Side-chain changes in a nanobody modelled against a hemerythrin-like protein

The target was a hemerythrin-like domain-containing protein from Peptoclostridium.

Target sequence: MLIWKDSYSVGVEAIDKQHKVLFEIGNDIASAMKSDKDDKYDDIMYMLEELIDYTEYHFSFEEEMLEKNGLPLSDKHLEQHRFFIDKLTEKKSDEIDESQGETLNELFGFVTDWIVTHILSTDKEYQAPLNGKGVF

Starting nanobody, numbered sequentially: EVQLQESGGGLVQAGGSLRLSCAASGSISTRNRAGWYRQAPGKQREVVAVIFKHKRIDYVDSVKGRFTISRDNAKNTVYLQMNSLKPEDTAVYYCNVRVNRKKRSQEWGKGTLVTVSS

All structures and outcomes described here were computed and remain predictions, untested by measurement.

Round 1 changed R to Y at position 33, in CDR1, and left the score about level. Both side chains lay against target Y57. Tyrosine gave up the salt bridge to target E56, but binder N32 and R101 formed new bonds to that glutamate, possibly compensating. The starting design remained the parent, the best design so far.

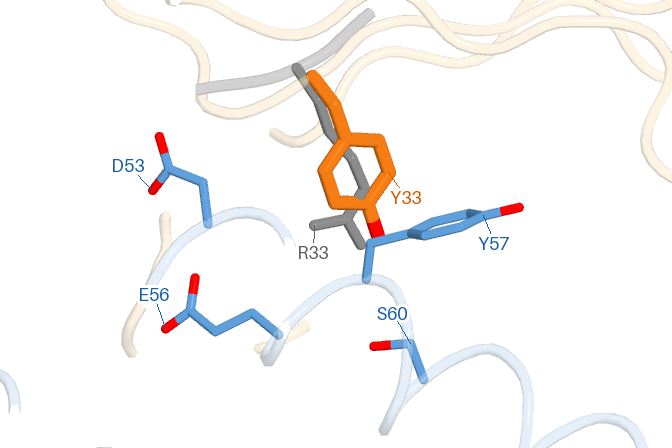
R to Y at position 33 near target E56 and Y57, with the old side chain gray, the new one orange and target residues blue. Each close-up shows one of several predicted models, with close polar atoms joined by dashes; the text follows the consensus of the predictions, so the two can differ.

Round 2 combined R to L at position 33 with R to Y at position 56, in CDR2, for a predicted loss. Leucine rested on target D53 and tyrosine hydrogen-bonded to target D28, but the arginines' salt bridges to target E56, E24 and E50 disappeared and the nanobody shifted. Removing two positive charges may have suited this acidic surface poorly.

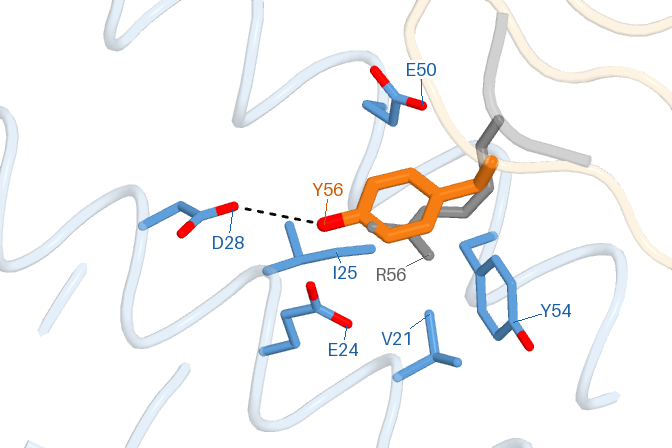
R to Y at position 56, with target V21, E24, D28 and E50.

In round 3, F to V at position 52, in CDR2, and R to Y at position 101, in CDR3, were together strongly disfavored by the calculation. In the parent, F52 lay against target D53, Y54 and Y57, and R101 against target I52 and E56. The variant could not be placed reliably, leaving its contacts unknown.

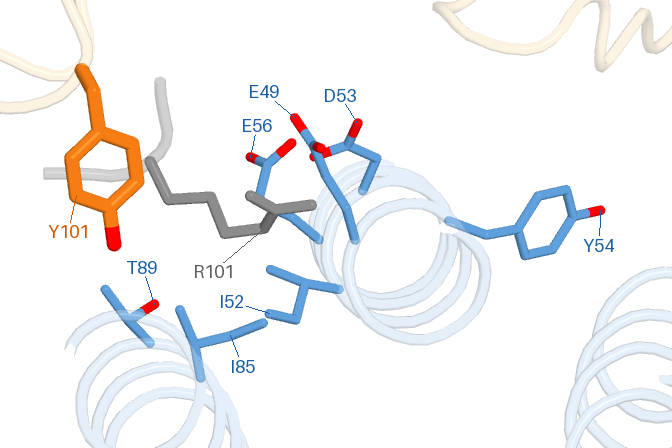
R to Y at position 101, overlaid on the parent's pose near target I52 and E56.

Round 4 paired R to Y at position 33 with Y to G at position 59, in CDR2, and was far inferior by the score. No dependable complex emerged. Binder Y59 had made a backbone hydrogen bond with target K17. Since the change at 33 was neutral alone, the flexible glycine was the likelier cause.

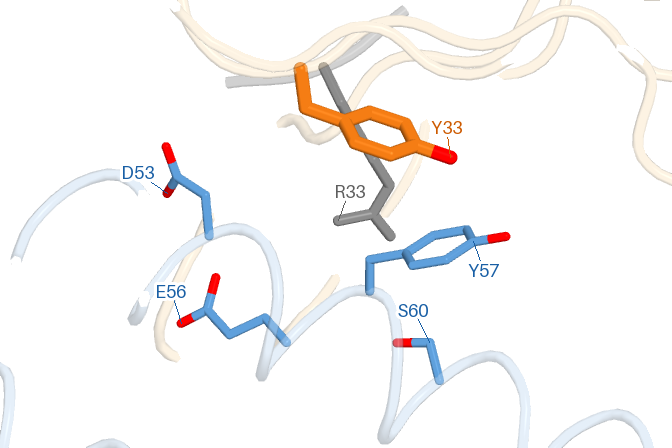
R to Y at position 33, with target D53, E56 and Y57.

Round 5 made F to V at position 52 alone and gave a large predicted loss. The nanobody's placement became uncertain. Valine was probably too short to cover target D53, Y54 and Y57 as the phenyl ring had.

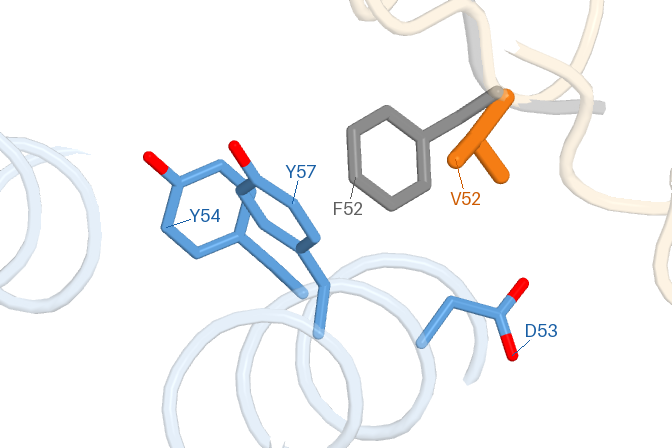
F to V at position 52, overlaid on the parent's pose beside target D53, Y54 and Y57.

Round 6 changed R to K at position 56, R to G at position 98 and R to K at position 101, a set the calculation strongly disfavored. Binder R56 had bridged target E24 and E50, while R98, in CDR3, had paired with target E56. With three arginines replaced and no reliable pose, the cause could not be isolated.

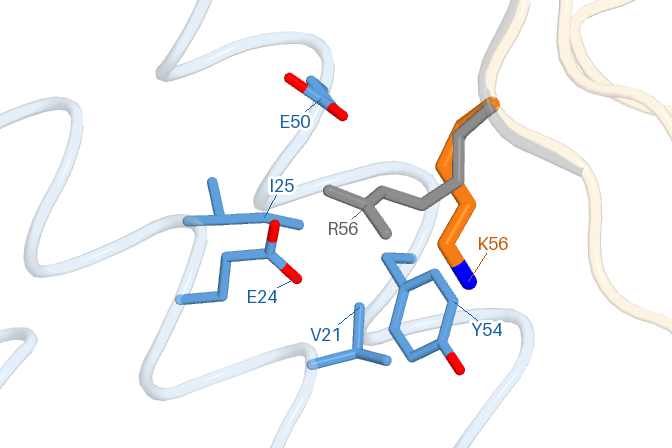
R to K at position 56, overlaid on the parent's pose near target E24, E50 and Y54.

With F to W at position 52, round 7 was far inferior by the score. Tryptophan preserved aromatic character but yielded no trustworthy complex. Together with the valine result, this suggested that the site beside target Y54 and Y57 needed a side chain close to phenylalanine in size.

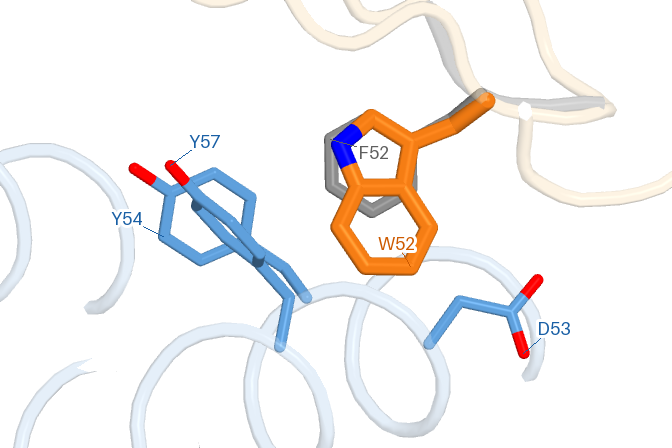
F to W at position 52, overlaid on the parent's pose beside target D53, Y54 and Y57.

In round 8, V to A at position 50, in CDR2, and R to T at position 101 produced a large predicted loss. Binder V50 had touched target Y57, and alanine may have left a gap there, although the pose was unresolved and the threonine could also have contributed.

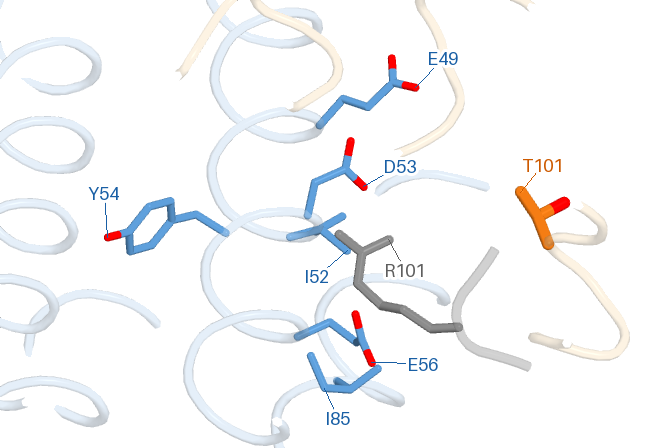
R to T at position 101, overlaid on the parent's pose near target I52 and E56.

Round 9, V to F at position 50, was strongly disfavored by the calculation. No clear binding mode was found. A phenyl ring probably crowded target Y57 where the compact valine had fitted.

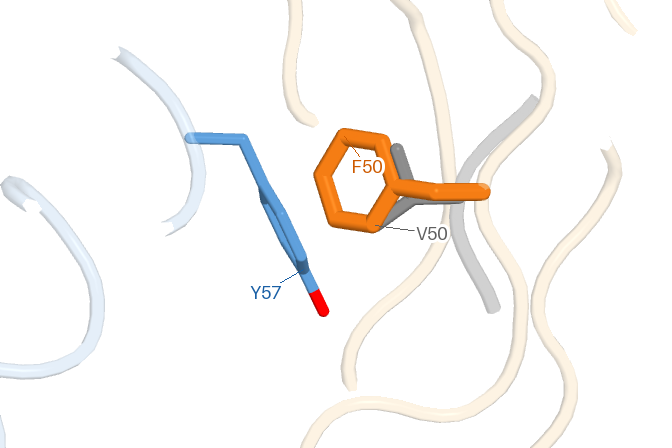
V to F at position 50, with target Y57.

Round 10 changed R to A at position 101 and gave a predicted gain. Arginine had leaned on target I52 and E56, whereas alanine made no lasting contact, and binder R56 also lost its contact with target I25. The contacts did not explain the gain. This variant became the parent.

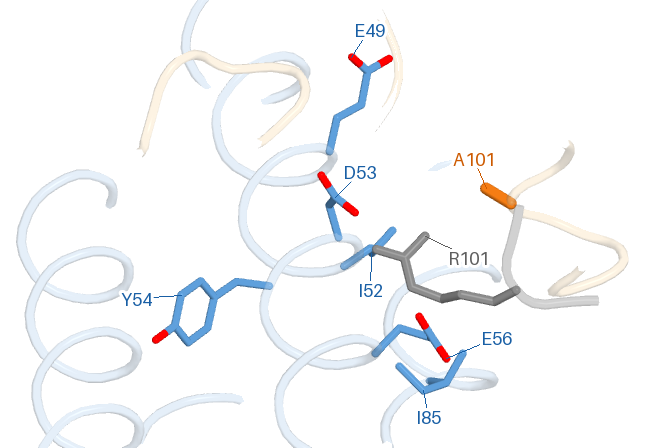
R to A at position 101, with target I52, D53 and E56.

Round 11 combined D to Q at position 58 with Y to H at position 59, both in CDR2, and was far inferior by the score. The original residues had hydrogen-bonded to target Y54 and, through the backbone, to target K17. The variant had no credible placement, and the two effects could not be separated.

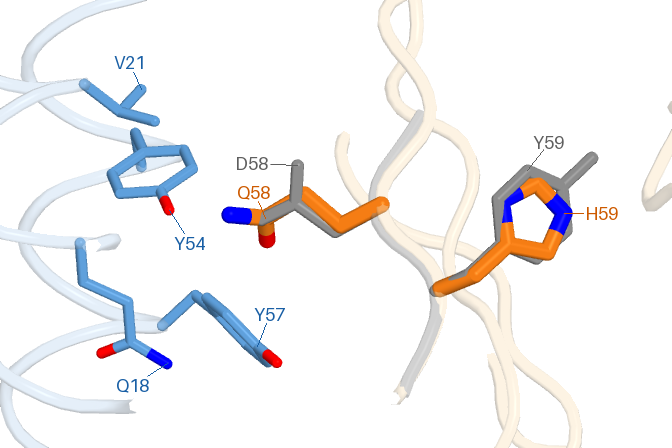
D to Q at position 58 and Y to H at position 59, overlaid on the parent's pose near target V21, Y54 and Y57.

In round 12, R to L at position 98 with A to Y at position 101 was favored by the calculation. Leucine gave up the salt bridge to target E56 and only grazed the surface. Tyrosine, reaching farther than alanine, lay against target D53 and E56 and hydrogen-bonded to the former. That added contact may have outweighed the lost bridge, though neither change was tested alone. Both were carried forward.

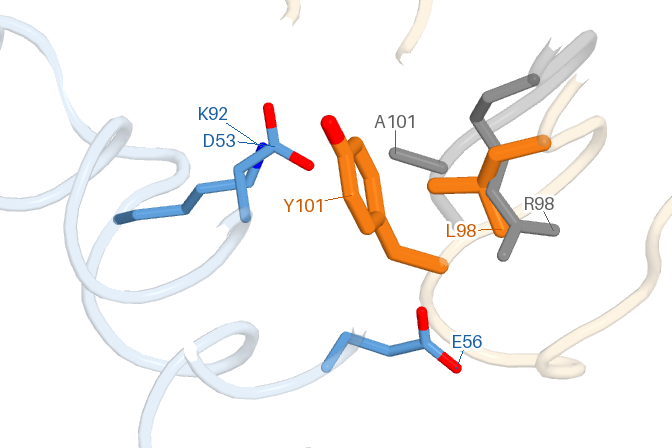
R to L at position 98 and A to Y at position 101, with target D53, E56 and K92.

Round 13 changed N to S at position 32, R to Y at position 33 and K to R at position 53, and proved superior by the score. In CDR1, serine hydrogen-bonded to target D53 and E56, where asparagine had had no stable partner. Tyrosine kept the contact with target Y57 but lost arginine's salt bridges to those two acids. In CDR2, the new arginine formed a salt bridge with target D53, whereas lysine had made a backbone hydrogen bond there and sat near the like-charged target K92. Better-placed polar groups may explain the joint gain. All three changes entered the parent.

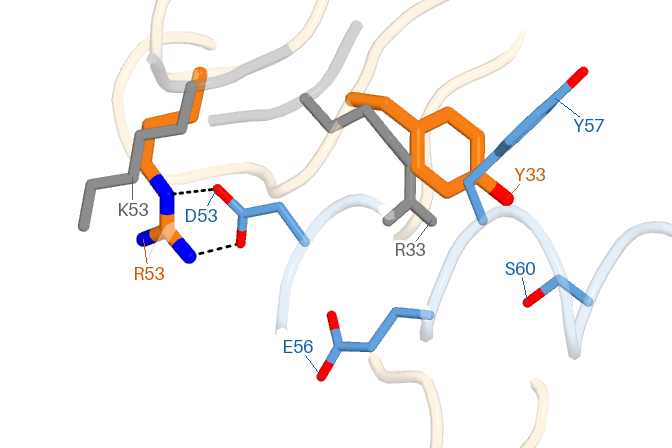
R to Y at position 33 and K to R at position 53, with target D53, E56 and Y57.

Round 14 paired K to Y at position 102 with R to K at position 104, both in CDR3, for a predicted loss. At 102, a salt bridge to target D86 became a hydrogen bond, and a backbone bond to target R82 disappeared. At 104, bridges to target E63 and E67 gave way to a lysine near the positive target R82. Poorer charge pairing was a plausible cause.

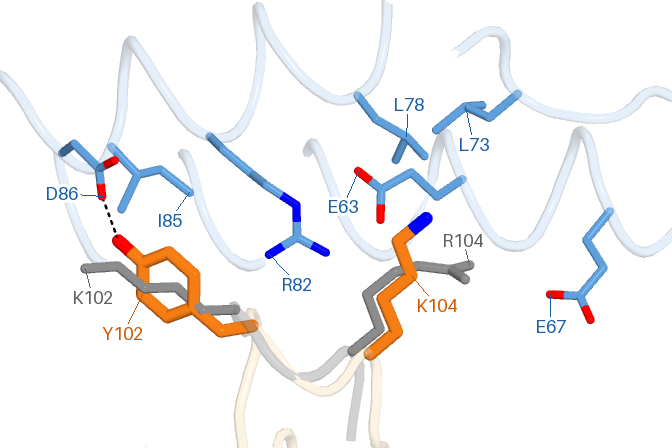
K to Y at position 102 and R to K at position 104, with target E63, E67, R82 and D86.

In round 15, Y to A at position 33, F to W at position 52 and Y to I at position 101 were strongly disfavored by the calculation. The first two rings had contacted target Y57, and the third had lain against target E56, F59, E63 and I85. No reliable complex remained. Tryptophan had been damaging alone, so little could be inferred about the other changes.

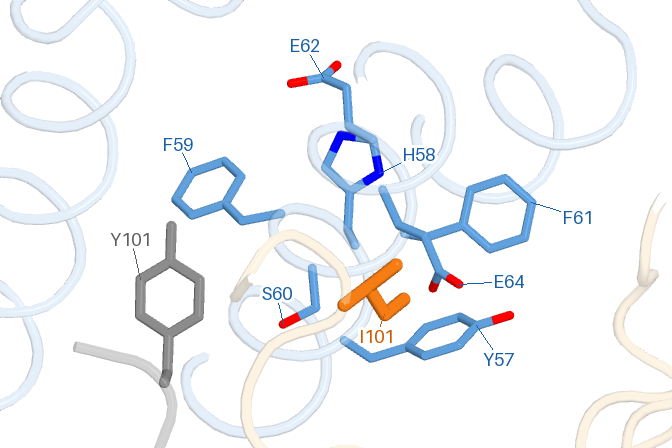
Y to I at position 101, overlaid on the parent's pose with target Y57, F59, S60 and F61.

Round 16, R to E at position 104, was inferior by the score. The salt bridges to target E63 and E67 vanished, and glutamate found no steady partner, presumably because those acids repelled it.

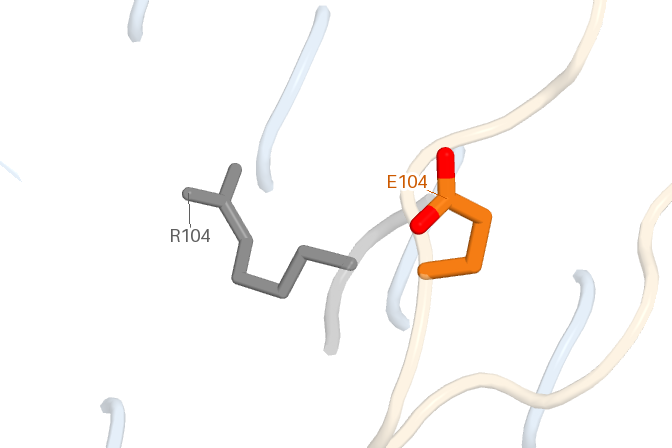
R to E at position 104, with the parent overlaid on the new pose and no target residue near enough to draw.

Round 17 changed D to E at position 58, with no appreciable predicted gain or loss. The longer acid kept the hydrogen bond to target Y54 and also rested against it, suggesting that either carboxylate could serve. The parent was retained.

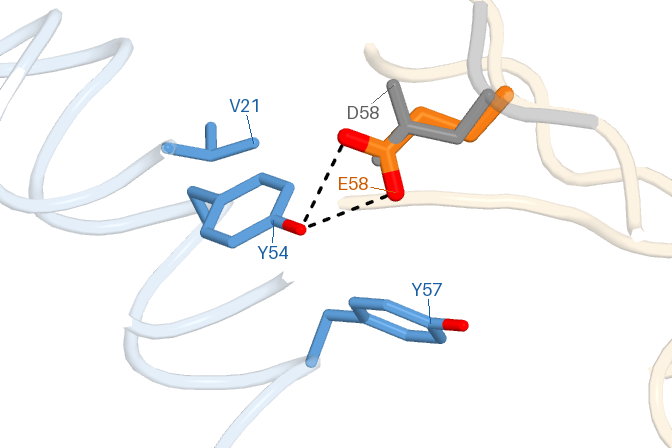
D to E at position 58, with target V21, Y54 and Y57.

In round 18, Y to E at position 101 brought a large predicted loss. Tyrosine's broad packing and its hydrogen bonds to target E63 and H81 were replaced by a negative charge near target E56. Salt bridges from binder K102 to target D86 and from binder R104 to target E67 also broke. Repulsion and the missing ring probably both unsettled CDR3.

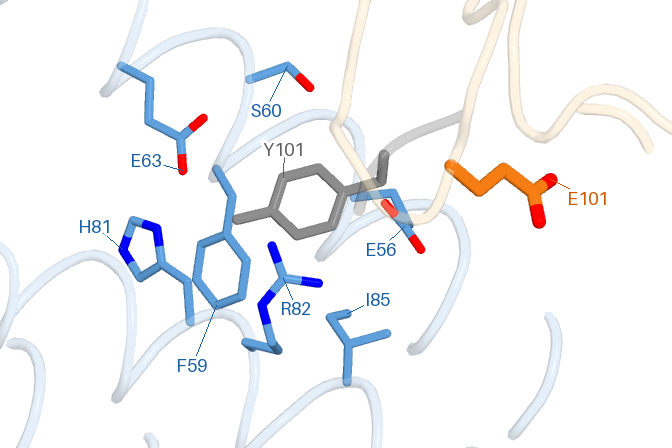
Y to E at position 101, with target E56, F59, E63, H81 and I85.

The best design came from round 13 and was far superior to the start by the score. It carried S32, Y33, R53, L98 and Y101.

Final nanobody: EVQLQESGGGLVQAGGSLRLSCAASGSISTRSYAGWYRQAPGKQREVVAVIFRHKRIDYVDSVKGRFTISRDNAKNTVYLQMNSLKPEDTAVYYCNVLVNYKKRSQEWGKGTLVTVSS

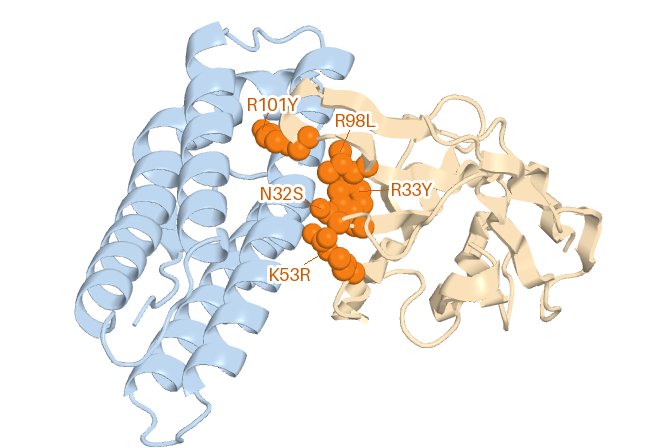
The final complex, with the target pale blue, the nanobody pale orange and side chains that differ from the start as orange spheres.

Overall, the predictions favored a binder that fitted closely around target Y54 and Y57, with compact valine at 50, phenylalanine at 52, tyrosine or arginine at 33, and either acid at 58. They favored meeting the target's acidic helices with hydrogen-bond donors and positive charges, supplied by binder S32, R53, R56, K102 and R104. Arginine was not needed everywhere, since leucine at 98 with tyrosine at 101 was preferred, the ring ultimately reaching target F59 and I85. The predictions disfavored valine or tryptophan at 52, a bulky ring at 50, glutamate at 101 or 104, and the tested combinations that replaced binder R56 or Y59.